Designing a minibinder against a Deinococcus response regulator receiver protein

The target was a response regulator receiver protein from Deinococcus: MNRSGHVLIVEDNPADVELVRASVEDCGLLHHLHFVRDGEEALLFLRREGLHADAPQPRLVILDLNMPRLSGLEVLAALRAERLEVPAVIFTSSGDDGDRRRALALGAAAYLMKPVRFAEFCRVITALLQEHVPPLP

The starting minibinder had this sequence: SNFKKYQPIIEEVVEDVKEEIKKKGKVTLAELDDLLLKNYPDLLEKVPEDIVMATVLKRLKGSTDEELEAFFDEPLEDENQ

Here is the predicted structure of the unmutated complex.
Amino acid sequence: MNRSGHVLIVEDNPADVELVRASVEDCGLLHHLHFVRDGEEALLFLRREGLHADAPQPRLVILDLNMPRLSGLEVLAALRAERLEVPAVIFTSSGDDGDRRRALALGAAAYLMKPVRFAEFCRVITALLQEHVPPLP
Amino acid sequence: SNFKKYQPIIEEVVEDVKEEIKKKGKVTLAELDDLLLKNYPDLLEKVPEDIVMATVLKRLKGSTDEELEAFFDEPLEDENQ
């Protein structure tokens, strides 16, 4: 039985991309990670359009809010408006309570602050994946 | 470039990690984090830890200087926001 799933990670910072990859590898997690660098590409992936026409359906989307061109809040709004039924978790450096309230109102499954220390970063990523994309029986 | 500025101390970190790997067979991400905090606190005040960690991990896997410079040339965060 396949015990992993597809996860879409929308992250502009290439160092954070590498840390997510390393965290999954270090903990022996078998999730299939897909990375896009902005909200427009994220929506193409989720709609299976353009270069992403054959994209798998992710079981989770992890969104940073602070991205060029299309913010994570705009991606959330689009998911809601188009009724794309994939859980989305915000994982961001923003501590703005307004951003948090808006993300949750738009249907975010959770809102998580990126920690300063890498040990916490790895723990948060691992817990997030295990909670929202648990191994299938 | 910012990579060139910090490259000598990044290479010191890489050598420290290689020595730990020789002794223990493997270094976990938590152990690398602890090594940086203990032995390189000044580096972490000047370069974000995610960049330091990613750079060291990629160098351990044999990445070239050109590939590592990309971590230090984050154009989008300064450009539009």
């Amino acid at each position: 039985m396949n015990r992993s799933g597809h996860v879409l990670i929308v992250e502009d910072n290439p160092a954070d991309v590498e840390l997510v990859r390393a965290s999954v590898e270090d903990c022996g997690l078998l999730h299939h990670l897909h990375f896009v660098r902005d909200g427009e590409e994220a929506l193409l992936f989720l709609r299976r359009e353009g270069l992403h026409a054959d994209a798998p359906q992710p079981r989770l989307v992890i969104l940073d809010l602070n991205m060029p061109r299309l913010s994570g809040l705009e991606v959330l709004a689009a998911l809601r408006a188009e009724r794309l039924e994939v859980p989305a978790v915000i994982f961001t450096s923003s501590g703005d309570d307004g951003d948090r309230r808006r993300a949750l109102a738009l249907g975010a499954a959770a809102y998580l602050m990126k920690p300063v220390r890498f040990a916490e970063f790895c723990r948060v990523i691992t817990a997030l994946l295990q909670e929202h994309v648990p191994p299938l029986p | 470039s910012n990579f060139k500025k910090y490259q000598p101390i990044i290479e010191e970190v890489v050598e420290d990690v290689k020595e730990e790997i020789k002794k223990k067979g493997k270094v976990t991400l938590a152990e690398l984090d602890d090594l940086l905090l203990k032995n390189y606190p000044d580096l972490l005040e000047k370069v974000p830890e995610d960049i330091v960690m990613a750079t060291v991990l990629k160098r351990l896997k044999g990445s070239t200087d050109e590939e590592l410079e990309a971590f230090f040339d984050e154009p989008l965060e300064d450009e539009n926001q």

All structures and binding outcomes described here came from computational prediction, and none was measured.

1. The first round made the substitution M53→F in the binder's fourth helix, where methionine rested against the target's F118. The variant was predicted to bind more weakly than the starting design, which remained the reference, meaning the best design so far. No reliable bound arrangement emerged. Perhaps a rigid ring could not fit beside F118 as a flexible methionine could.

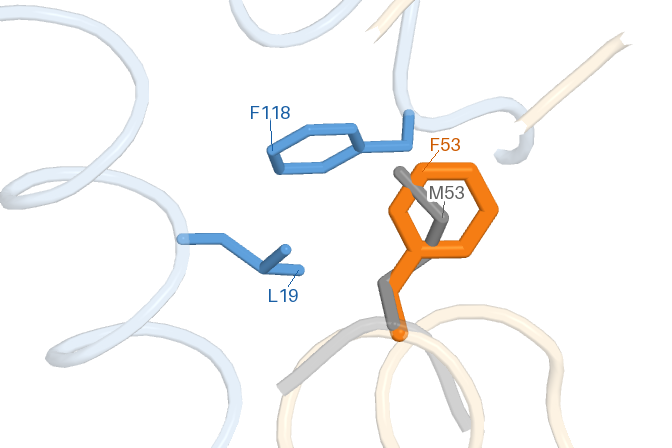
M53→F is shown with the old side chain in gray, the new one in orange, and target residues L19 and F118 in blue. The close-ups each come from a single predicted structure, whose polar contacts are dashed; only those that persist from model to model count as bonds in the text.

2. One turn along the same helix, L57→I replaced a leucine that only grazed the target's L19 and A22. Tighter binding was predicted, and the variant became the reference. Isoleucine brushed those residues and target E18 just as lightly, so the contacts did not explain the gain.

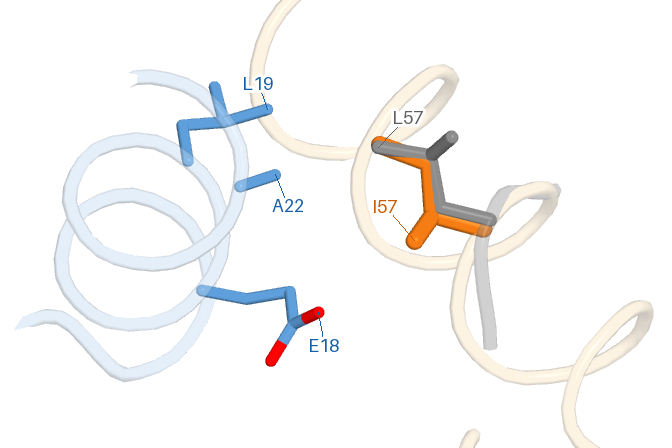
L57→I is shown beside target residues E18, L19 and A22.

3. Next came D33→E/D50→T. In helix 2, D33 formed a salt bridge with target R117 and a hydrogen bond to the backbone of target A119. In helix 4, D50 hydrogen-bonded to the target's N13 and touched its A15, but lay near its negatively charged D16. The pair was predicted to bind more tightly and was carried forward. The longer E33 lay against target F118 and A119 and bonded to both backbones, while T50 met target L19. Extra reach and relief of charge repulsion may both have helped, but their shares could not be separated.

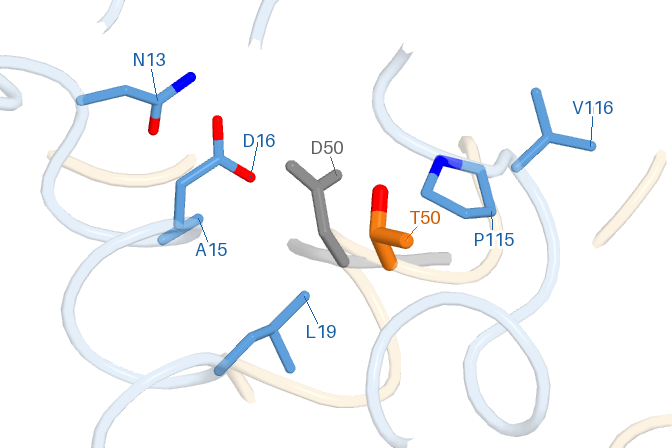
D50→T is shown among target residues N13, A15, D16 and L19.

4. K58→Y/K61→D changed two lysines in helix 4. Both formed salt bridges with target E18, and K61 also paired with target E25. This variant was predicted to bind far more weakly, and the reference stood. The binder could not be placed with confidence. Removing two positive charges and adding a negative one probably suited this acidic patch poorly.

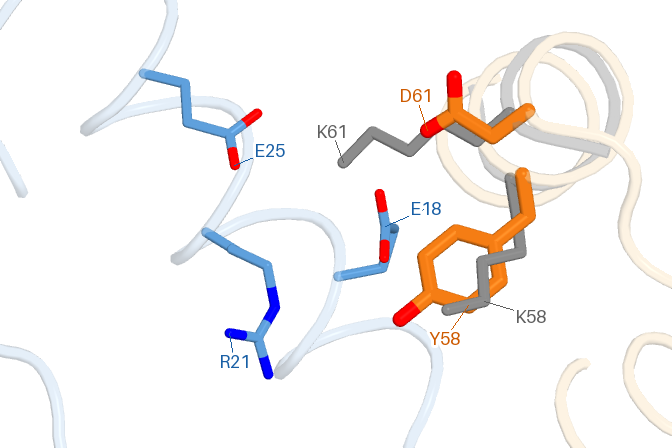
K58→Y/K61→D is laid onto the earlier design's pose, near target residues E18, R21 and E25.

5. This round combined L29→M/F71→L. L29 in helix 2 sat against the target's A22, D26 and F118, while F71 in helix 5 covered its P14, A15 and E18. Predicted binding was much weaker, and neither substitution was kept. M29 retained the same partners, whereas L71 no longer reached E18. Losing the broad aromatic surface was a plausible cause, although the methionine could also have contributed.

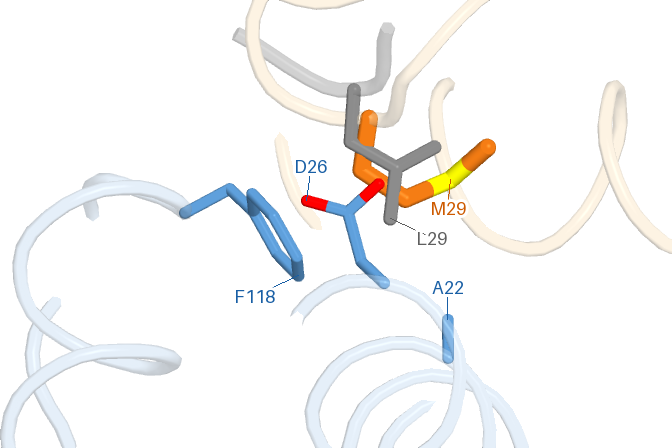
L29→M is shown with target residues A22, D26 and F118.

6. With T50→W/A70→W, tryptophans replaced a threonine that contacted target L19 and a helix 5 alanine that skimmed target P14. The design was predicted to bind far more weakly than the reference and was set aside. It had no dependable pose from which to read contacts. The large rings may have needed more room than the interface offered, particularly at position 50.

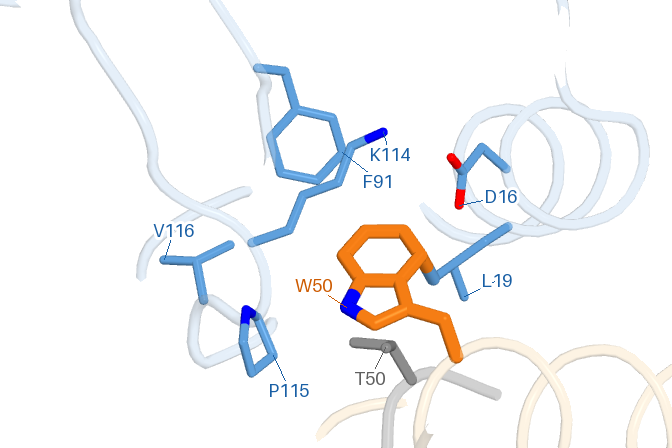
T50→W is shown with target residues including D16, L19, F91 and V116.

7. E49→K reversed a charge in helix 4, where glutamate lay along target R117, formed a salt bridge with it and hydrogen-bonded to the backbone of target F118. The prediction was for weaker binding, so glutamate stayed. Lysine bonded to the backbone of target V116 but brought its positive charge close to R117. The binder also shifted, and its E33 lost the bond to target A119. Turning an attraction into a repulsion likely accounted for the decline.

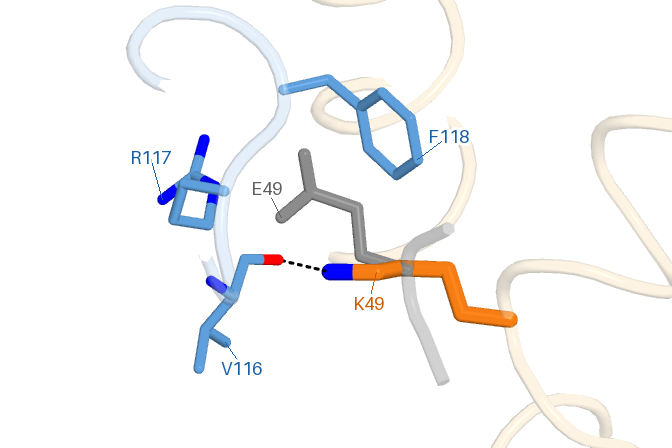
E49→K is shown next to target residues V116, R117 and F118.

8. K61→Y exchanged only the lysine that bridged the target's E18 and E25. The variant was predicted to bind much more weakly and was dropped. Tyrosine found no lasting partner, binder I57 lost its packing against target A22, and binder K58 lost its packing against E18. Together with round 4, this suggested that a positive charge here helped hold helix 4 against the target's acidic side chains.

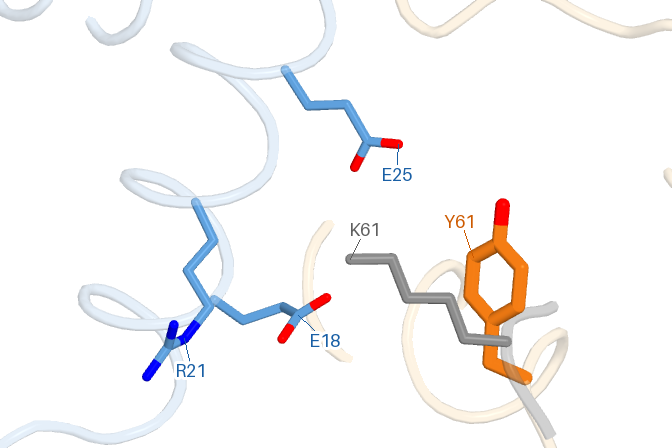
K61→Y is shown opposite target residues E18, R21 and E25.

9. E33→R/A54→L altered the glutamate that bonded to the backbone of target F118 and A119, along with a helix 4 alanine nestled against target A15, E18 and L19. Far weaker binding was predicted, leaving the reference unchanged. No trustworthy complex resulted. Arginine could not accept hydrogen bonds as glutamate had and may have been repelled by target R117, while leucine may have crowded a snug site. Either could have been enough.

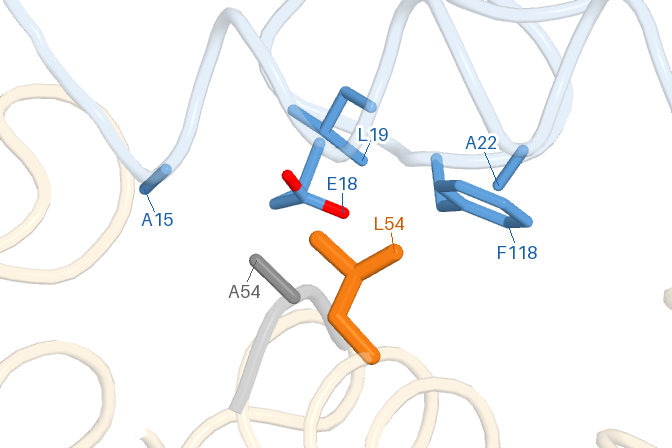
A54→L is shown among target residues A15, E18, L19, A22 and F118.

10. In L37→A/T50→Y, the helix 2 leucine had made only glancing contact with target R117, and the threonine had rested on target L19. This combination was predicted to bind far more weakly and was not retained. Its position on the target was uncertain. As in round 6, an aromatic residue at position 50 may have been too bulky, though neither round tested that substitution alone.

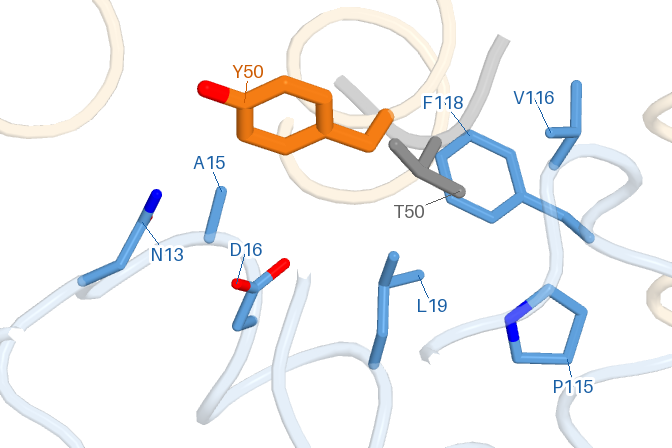
T50→Y is shown with target residues including D16, L19, P115 and F118.

11. E33→I replaced just the glutamate that lay against target F118 and A119 and bonded to their backbone. Predicted binding became much weaker, and E33 remained in the reference. No new contacts could be assigned with confidence. Isoleucine's side chain could form no hydrogen bonds, which suggested that this stretch of backbone called for an acceptor, something both aspartate and glutamate had supplied.

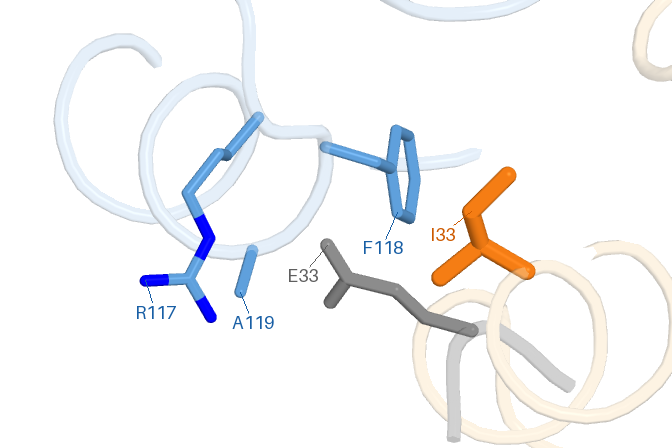
E33→I is shown beside target residues R117, F118 and A119.

12. Both substitutions in L29→F/L37→Q fell in helix 2, where L29 contacted target A22, D26 and F118, and L37 lightly brushed target R117. The variant was predicted to bind more weakly, so both leucines stayed. F29 kept the old partners, reached target E25 and made a hydrogen bond from its backbone to D26, while Q37 hydrogen-bonded to R117. These added contacts did not explain the result, and they showed that a busier interface need not fare better.

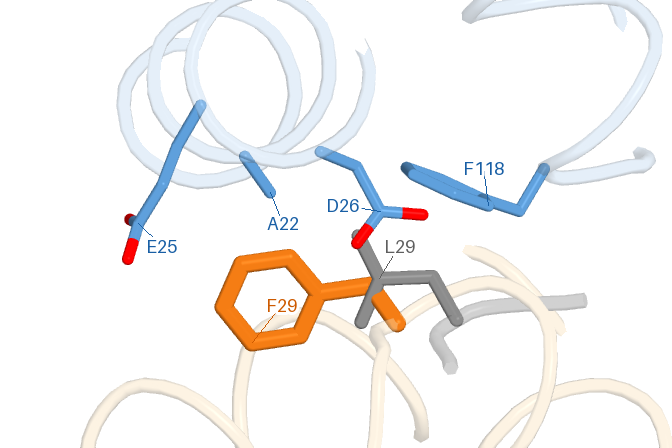
L29→F is shown with target residues A22, E25, D26 and F118.

13. I57→H put a polar ring in place of the isoleucine, which by then sat against the target's E18 and A22. Binding was predicted to be weaker than for the reference, and isoleucine was kept. Histidine still touched A22 and formed a hydrogen bond with E18. That bond may not have repaid the cost of drawing polar groups away from water.

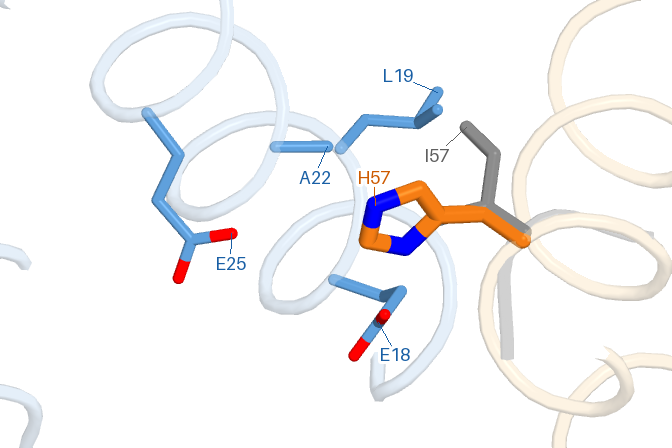
I57→H is shown near target residues E18, L19, A22 and E25.

14. P75→S changed a helix 5 proline that had no consistent contact with the target. This design was predicted to bind more tightly and took over as the reference. S75 hydrogen-bonded through its own backbone to target N13, bonded to the backbone of target A15 and packed against that residue. Binder L37, I51 and E74 gained contacts with target R117, A15 and P14, respectively. Meanwhile, binder I57 left target A22, and the salt bridges from binder K58 to target E18 and from binder K61 to target E25 lapsed. Serine's backbone NH and hydroxyl, both absent from proline, probably allowed bonding that outweighed those losses.

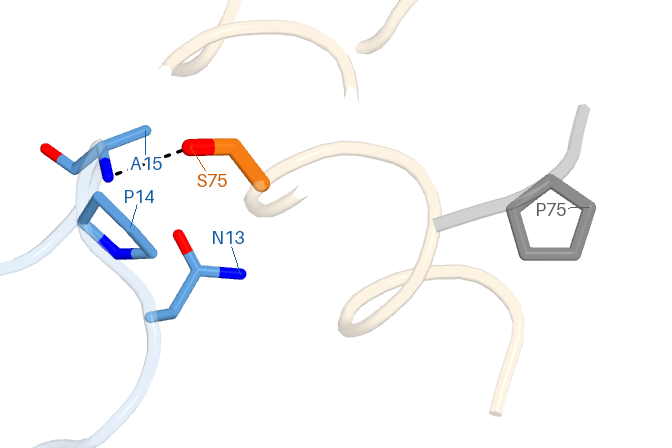
P75→S is shown with the old binder laid onto the new pose, beside target residues N13, P14 and A15.

15. L29→F/F71→R replaced the leucine that met target A22, D26 and F118 and the phenylalanine that spanned target P14, A15 and E18. The prediction was for far weaker binding, and the reference held. F29 made the same contacts as in round 12, but R71 touched only P14, and binder I51 and S75 no longer packed against A15. The parallel with round 5 pointed toward the loss of the ring at position 71, although position 29 changed both times.

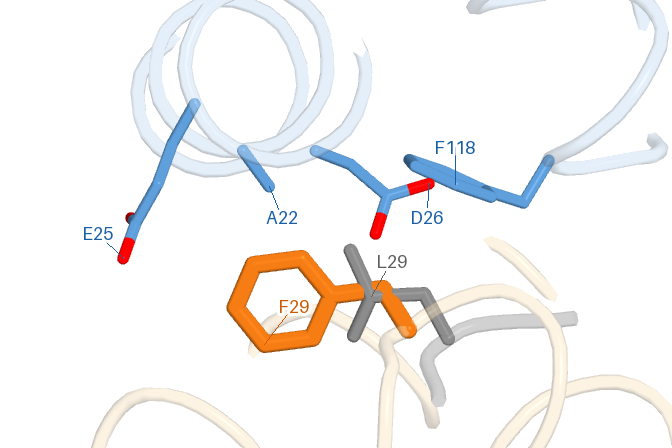
L29→F is shown facing target residues A22, E25, D26 and F118.

16. T50→S/E79→H removed a methyl group from the threonine on target L19 and replaced a helix 5 glutamate that scarcely reached target N13. The pair was predicted to bind more weakly and was left behind. S50 contacted target F118 instead of L19, and H79 remained at the fringe. Binder E49 lost both its salt bridge to target R117 and its bond to the F118 backbone. Threonine's methyl group may have helped seat helix 4, though an effect of H79 could not be excluded.

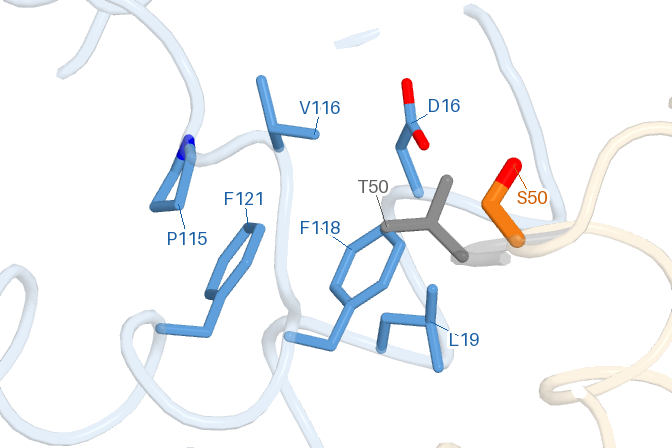
T50→S is shown with target residues including D16, L19, V116 and F118.

17. A54→I/S75→H enlarged two small residues. A54 fitted against target A15, E18 and L19, and S75 hydrogen-bonded with target N13 and A15. Much weaker binding was predicted, so neither substitution went forward. No convincing bound pose was obtained. Crowding at position 54 would have agreed with round 9, but histidine might equally have disturbed the bonds around position 75.

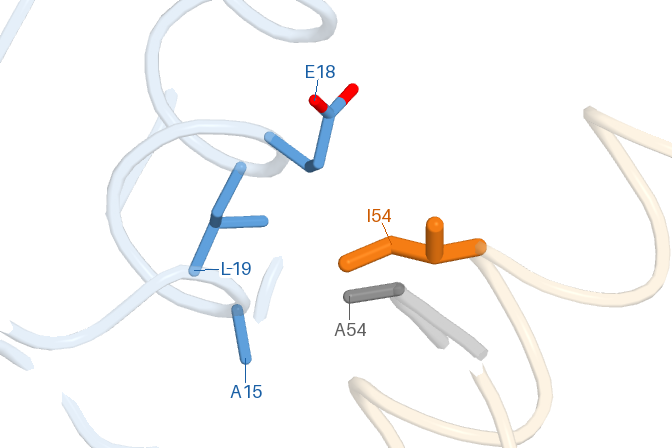
A54→I is shown against target residues A15, E18 and L19.

18. D78→K/E79→K reversed two charges in helix 5. D78 touched and hydrogen-bonded to target N13 but sat near the target's acidic E11 and D12, while E79 only grazed N13. The variant was predicted to bind more tightly and became the reference. K78 lay against D12 and N13 and formed a salt bridge with D12, despite being close to the target's positive R37. K79 merely brushed target N13 and S93. Exchanging repulsion for attraction at D12 was the likeliest explanation, although the lysines were not tested separately.

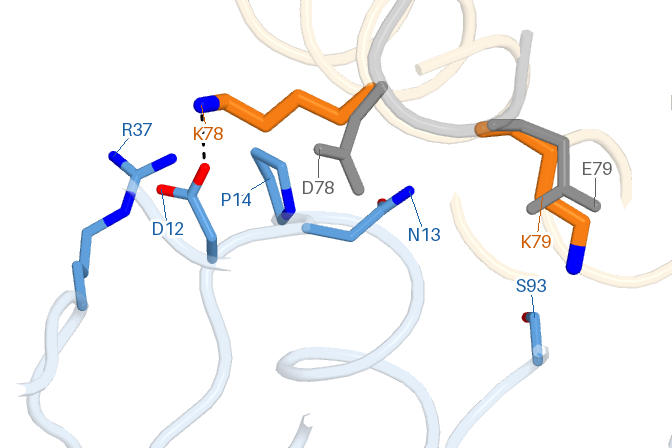
D78→K/E79→K is shown with target residues D12, N13, P14, R37 and S93.

The best design overall carried D33→E/D50→T/L57→I/P75→S/D78→K/E79→K. It was predicted to bind far more tightly than the starting design, with a confidently modelled interface.

Its sequence was: SNFKKYQPIIEEVVEDVKEEIKKKGKVTLAELEDLLLKNYPDLLEKVPETIVMATVIKRLKGSTDEELEAFFDESLEKKNQ

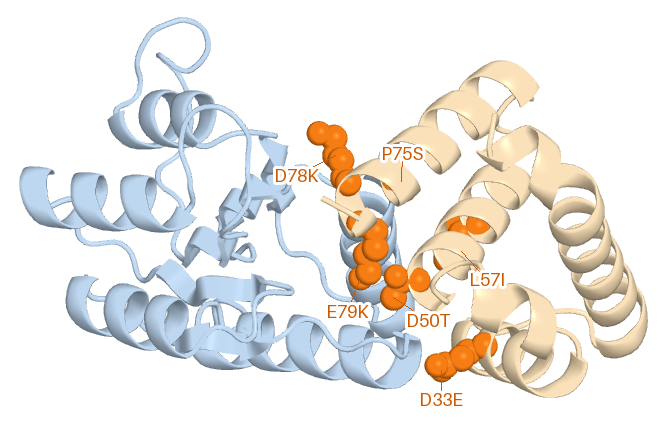
The whole final complex is shown with the target in pale blue, the binder in pale orange, and the side chains that differ from the start as orange spheres.

Against this target, the predictions favored a closely fitted, largely nonpolar center. On the binder, that meant leucine at 29 and methionine at 53 against target F118, threonine at 50 and alanine at 54 against target L19, and isoleucine at 57 beside target E18. Phenylalanine at 71 covered the target's P14, A15 and E18.

Around that center, the predictions favored complementary charges and bonds to the target's backbone. Binder glutamates at 33 and 49 served the stretch from target R117 to A119, and serine at 75 served target N13 and A15. Lysine at 61 faced target E18 and E25, and lysine at 78 faced target D12.

Single substitutions argued against phenylalanine at binder position 53, histidine at 57, tyrosine at 61, isoleucine at 33 and lysine at 49. Paired substitutions argued, less directly, against bulky residues at 50 and 54 and against replacing L29 or F71. Overall, the predictions favored side chains whose size and charge matched their site over those that simply added contacts.